# Side-chain replacements in a nanobody designed against a TfoX domain

The target is a TfoX N-terminal domain-containing protein from Candidatus Komeilibacteria.

Target sequence: MYDEGVDSFIRDEDLPHPTDDTSMLQPDRFKEEVADRLQCIAGIYCVRTFRHWGLYDRGHFIGIIAEGKLYLRTNAITRQRYVDLGMVPYHESDRTLRRFYQVPTHVVRDTRVLVEWTRDASAVRNTISQGPFV

Starting nanobody, numbered sequentially along the chain: QVQLQESGGGLVQAGGSLRLSCAASGNIFSISAMGWYRQAPGKEREFVAGINLYFSIFADSVKGRFTISRDNAKNTVYLQMNSLKPEDTAVYYCAAQSRYTDIKYWGQGTQVTVSS

Here is the predicted structure of the unmutated complex.
Amino acid sequence: MYDEGVDSFIRDEDLPHPTDDTSMLQPDRFKEEVADRLQCIAGIYCVRTFRHWGLYDRGHFIGIIAEGKLYLRTNAITRQRYVDLGMVPYHESDRTLRRFYQVPTHVVRDTRVLVEWTRDASAVRNTISQGPFV
Amino acid sequence: QVQLQESGGGLVQAGGSLRLSCAASGNIFSISAMGWYRQAPGKEREFVAGINLYFSIFADSVKGRFTISRDNAKNTVYLQMNSLKPEDTAVYYCAAQSRYTDIKYWGQGTQVTVSS
């Protein structure tokens, strides 16, 4: 039920939280650009994790969108092209996350190449998705 | 509606360690991630760390000193804070990210004080 009364919108308790939360109401232009370029892959979606997003294909975790950067899941074969371009992993020490490498900007901006690299990331076999955060 | 209960705050000397806990209850299937924010007197609340099923996130000011983990059986996340500095003194709030909206759920906060 929508209340259009002006007085109901002015209370401090009804305002957005003034801290880090103000960034949550703003569109993330980089995330939206990535999502738009990947829209031809039917199973692709993003789930927000505070200031970052997880990138998923049909329930499988394949990427991370973080602070204007995209990281994609790799294996020993697909990783070499990232390493050759000087790209670094999302996390050096975590056994799973060190396999996620930053996608170079020129790849992110080229829809055909980005789609190819993303499909390669989806083809890398992963552990079975776990249920909700419980 | 999700309830968050923090514990583990206290007073510690610089260089020391503390471990914070946050237990979630209620509609826990409606959250996609849990984490921590902090607020020092006179400052804005700032993000510290977060975790979901697959990855964790840290603010630059705590990378390498703090770690975050979860125990799914207890619906609980832990913030391990090492190499503490006086600048880490703050009220630490547990937060849960709604899966379906941009809304966060908040705990009541726990005080961490790091003496020099």

No affinity measurements support what follows; structures and outcomes alike are predictions.

1. The N52W variant is predicted to lose much of its affinity for the target. In the starting design, our baseline, N52 of CDR2 lies against target T49 and hydrogen-bonds to it. Tryptophan yields no reliable model of the complex, perhaps because an indole cannot fit where the small amide sat.

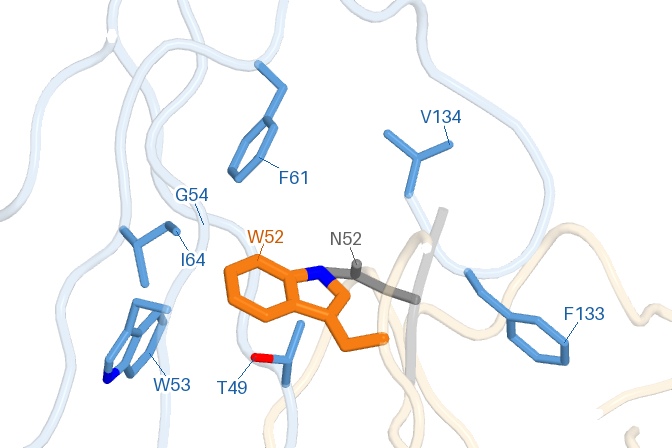
N52W near target T49, W53 and F61, with the old side chain gray, the new one orange and the target blue. Only one of the repeated predictions is pictured each time, with dashes for its possible hydrogen bonds; only those that persist from model to model count as bonds in the text.

2. In terms of predicted binding, Y54R is a step backward from the baseline. This CDR2 tyrosine rests against target Y56 and F61. Arginine keeps F61 and reaches V134, but gives up Y56 as the binder shifts. A flexible cation probably matches the aromatic pair less well than a ring does.

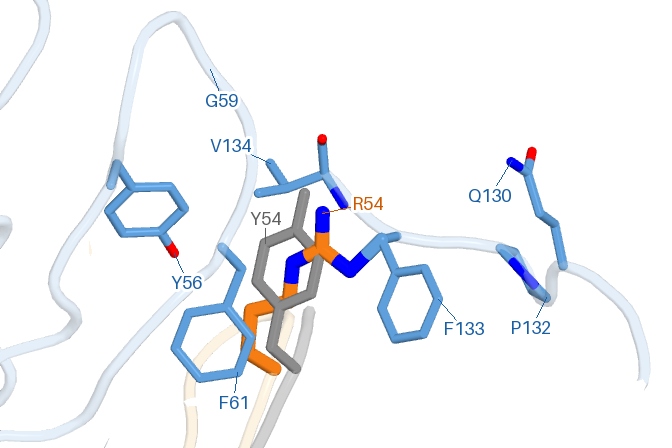
Y54R with target Y56, F61 and V134.

3. With I57F in CDR2, the complex is expected to form less readily. Phenylalanine retains isoleucine's contacts with target T49 and H52 and adds F50, while binder F55 loses target G54. The ring may disturb the loop, though the contacts do not clearly explain the decline.

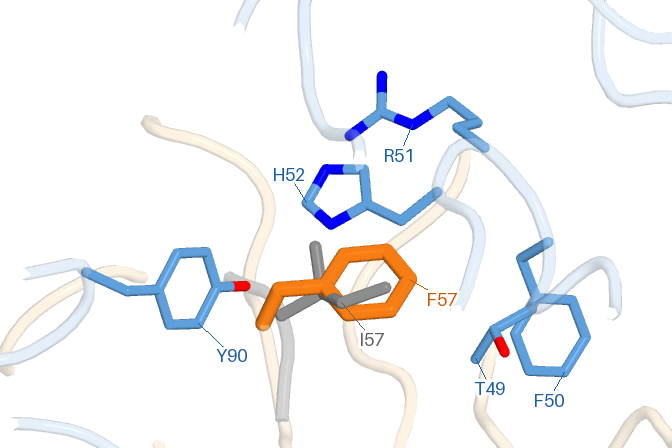
I57F with target T49, F50 and H52.

4. The G35P variant is predicted to lose affinity sharply. G35, at the end of CDR1, only grazes target F50, yet with proline no dependable binding mode emerges. Proline restricts the backbone and removes its amide hydrogen, which could distort the strand beside F50.

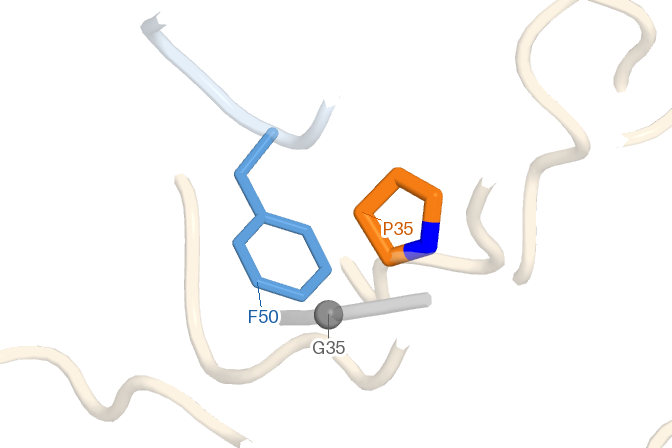
G35P beside target F50.

5. For modelled binding, F29I with A33M in CDR1 is a setback. Position 29 loses its contact with target P132, while M33 still meets target T49 and F50. The binder moves, making some new contacts but pulling its N52 and F55 off T49. Methionine may crowd that site, but either replacement could be responsible.

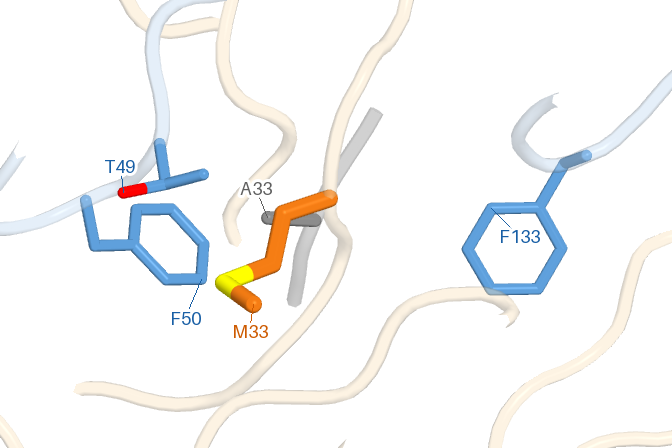
A33M with target T49 and F50.

6. If the binder undergoes N52G, its complex is predicted to form less readily. Glycine forfeits the hydrogen bond and nearly all contact with target T49, and the binder repositions. Taken with tryptophan, this suggests a site that needs a compact polar side chain.

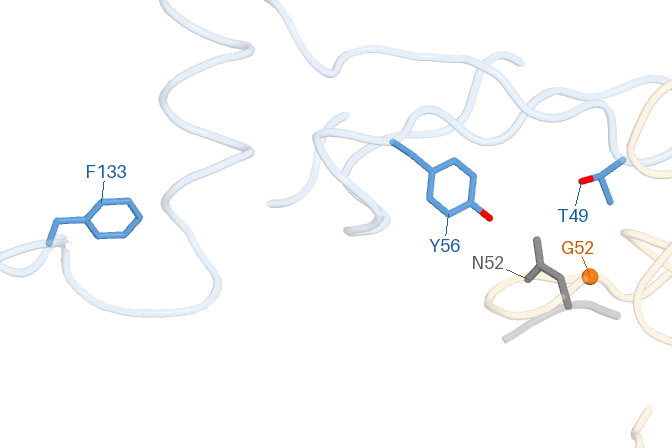
N52G with target T49, Y56 and F133.

7. The I103T variant is predicted to gain affinity and becomes the baseline. Neither side chain at this CDR3 position touches the target consistently, so direct contacts do not account for the gain. The binder does shift, and a smaller, more polar residue may let the loop settle differently.

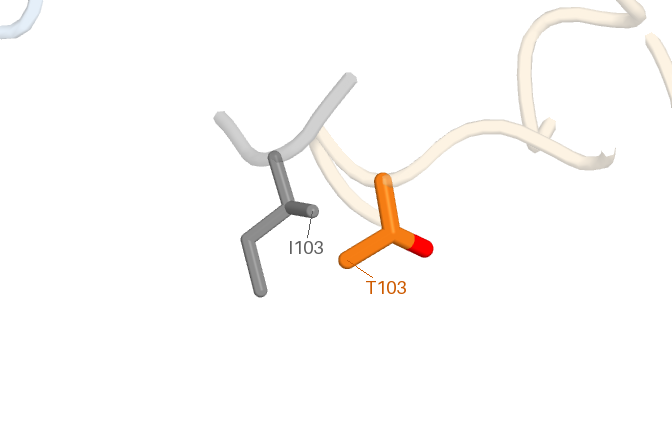
I103T, with no target residue close enough to draw.

8. In computed binding, F55Q falls far behind the baseline. F55 in CDR2 nestles among target T49, G54, F61, I64 and L97, a largely nonpolar pocket. Glutamine loses all of these and meets target I10 in a different binding arrangement. The phenyl ring appears to anchor the interface.

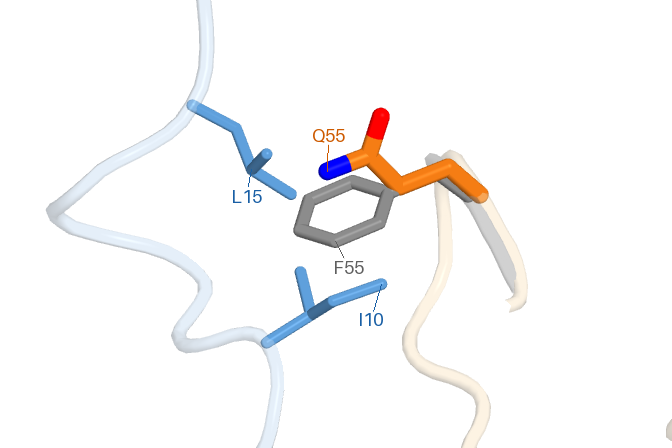
F55Q with target I10 and L15, the old binder superimposed on the new pose.

9. With M34L in CDR1, the complex is expected to form more readily, and we keep the replacement. In the baseline, methionine only brushes target F50. Leucine contacts target F133, and a shift brings binder F55 against target Y90. The branched, less flexible side chain may seat the loops better.

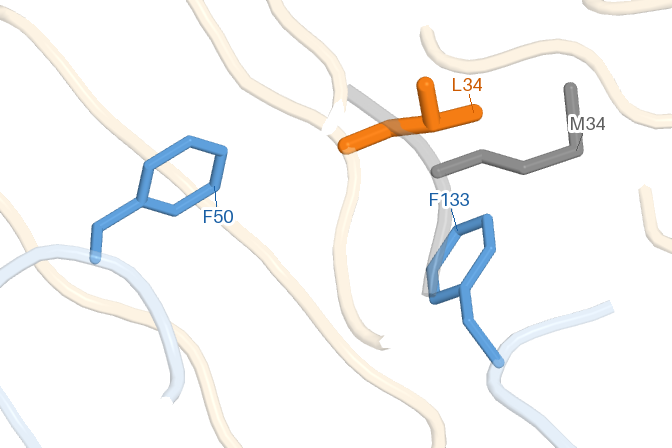
M34L with target F50 and F133.

10. The variant combining R99Q and K104L in CDR3 is predicted to gain affinity, and both replacements are carried forward. Position 99 remains peripheral, skimming target V47. Where lysine met only target F50, leucine also meets L25 and forms a backbone hydrogen bond with S23. Binder D102 gains target M24 and a backbone bond to L25, and binder Y105 reaches target T22. CDR2 lets go of target Y90, but the broader CDR3 attachment seems to outweigh that.

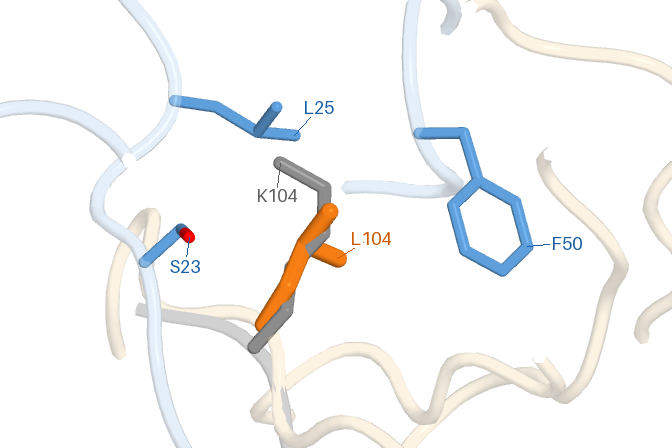
K104L with target S23, L25 and F50, the old binder superimposed on the new pose.

11. In terms of predicted binding, the reversion Q99R is neither a gain nor a loss, so the baseline keeps Q99. Both residues merely graze target V47. Since restoring arginine makes little difference, the preceding gain most likely comes from K104L.

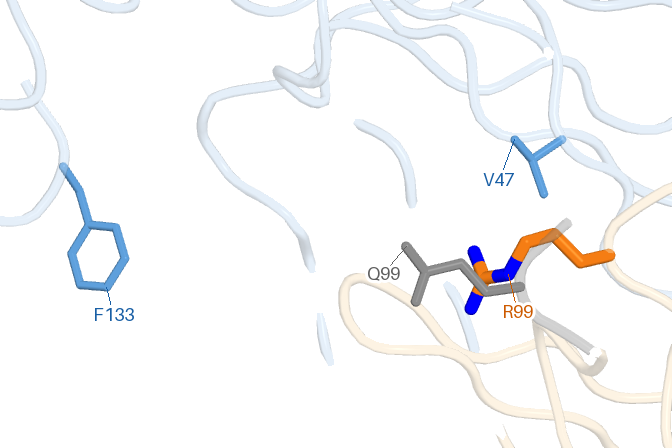
Q99R with target V47 and F133.

12. If the binder undergoes A33P in CDR1, its complex is predicted to form far less readily. Proline still touches target T49 and F50, but the binder shifts and its S32 loses a hydrogen bond to the backbone of target R48. Binder N52 and Y54 also lose contacts, and binder D60 approaches the like-charged target E67. A constrained CDR1 backbone is a plausible cause.

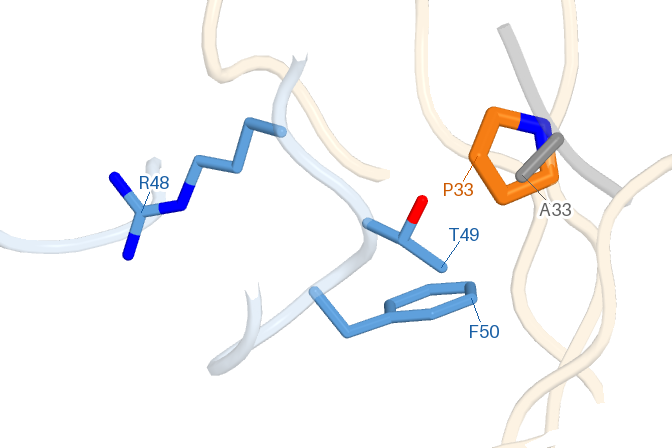
A33P with target R48, T49 and F50.

13. The variant carrying Y54D and I57Q in CDR2 is predicted to lose affinity. D54 keeps both aromatic partners and hydrogen-bonds to target Y56, while Q57 bonds to target T49 and the R51 backbone. Binder D102, meanwhile, leaves target M24. The new bonds may not repay the cost of burying polar groups, though we cannot separate the two replacements.

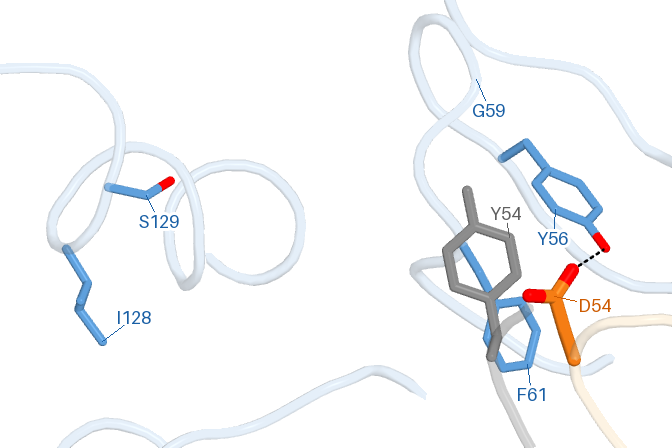
Y54D with target Y56 and F61.

14. For modelled binding, I57D with F58Y in CDR2 is a step down. D57 trades contact with target T49 for a salt bridge to R51, but also sits near the negative E67. Y58 preserves phenylalanine's backbone bond to target R51. Farther away, binder D102 releases target M24 and L25. Charge repulsion and the looser CDR3 may both contribute, and neither replacement is tested alone.

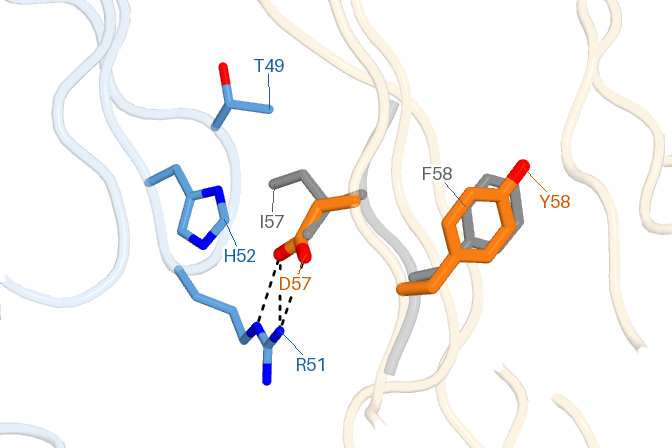
I57D and F58Y with target T49, R51 and H52.

15. With L104V in CDR3, the complex is expected to form about as readily, and the baseline retains leucine. Valine keeps the backbone bond to target S23 and the contacts with L25 and F50, so a smaller aliphatic group appears sufficient.

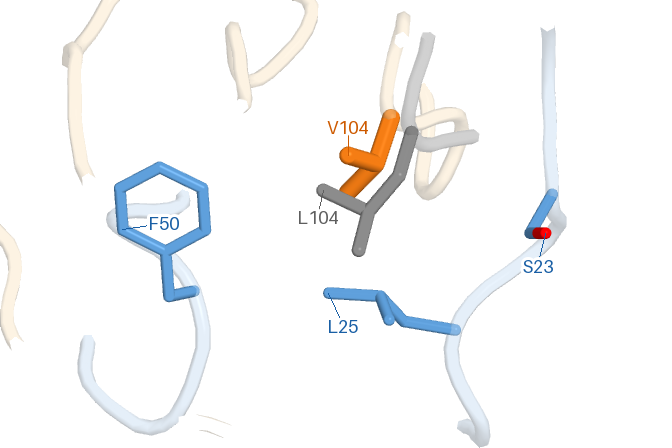
L104V with target S23, L25 and F50.

16. The variant pairing I28K with L104E is predicted to lose affinity heavily. CDR1 position 28 has no consistent target contact either way. Glutamate at 104 keeps target L25 but loses F50 and the S23 bond, and the shifted binder also sheds contacts through its S32, A33 and D102. A carboxylate in this nonpolar site is the likelier cause, although I28K cannot be excluded.

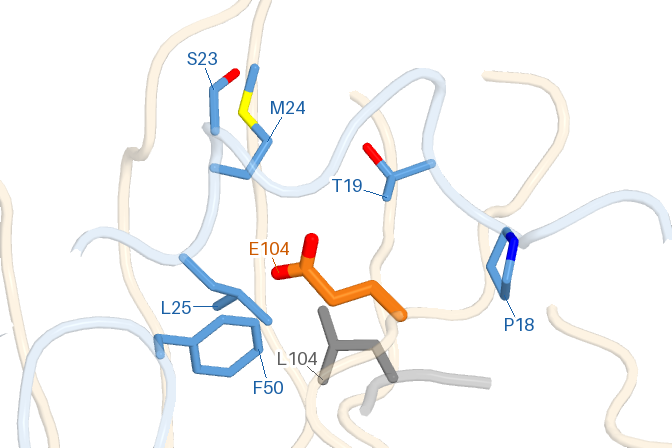
L104E with target S23, L25 and F50.

The best design overall is the variant from paragraph 10, carrying M34L, R99Q, I103T and K104L. Its modelled interface is confident, and it is predicted to bind far better than the starting nanobody.

Final sequence: QVQLQESGGGLVQAGGSLRLSCAASGNIFSISALGWYRQAPGKEREFVAGINLYFSIFADSVKGRFTISRDNAKNTVYLQMNSLKPEDTAVYYCAAQSQYTDTLYWGQGTQVTVSS

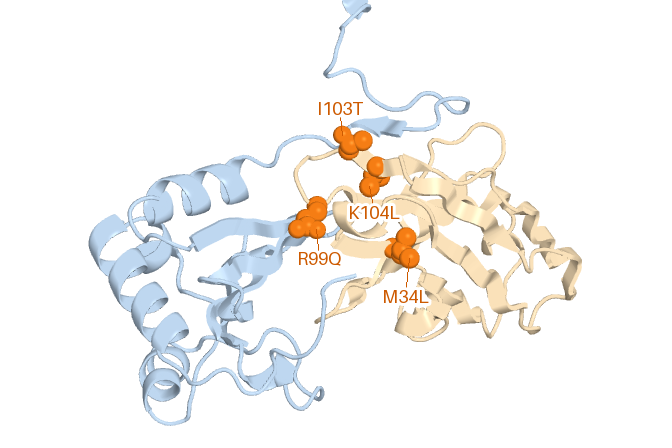
The final complex, with the target pale blue, the binder pale orange and side chains that differ from the start as orange spheres.

The predictions favor a binder that surrounds target R48 to H52. Target F50 is enclosed by binder A33, Y37, F47, Q97 and L104, while target R48 takes a salt bridge from D102 and a backbone hydrogen bond from S32. In CDR2, the models prefer a compact hydrogen-bonding residue at 52, a phenyl ring at 55 for the target's F61, I64 and L97 pocket, tyrosine at 54 and isoleucine at 57.

They also favor extending CDR3 and framework W106 along target D21 to L25 through backbone hydrogen bonds, with leucine or valine at 104. Leucine at 34 and threonine at 103 help, possibly indirectly, while 99 accepts glutamine or arginine. They disfavor proline at 33 or 35, tryptophan or glycine at 52, glutamine at 55 and probably charge at 104. Variants with new polar bonds at 54 or 57 also fall short, so added contacts alone do not promise tighter predicted binding.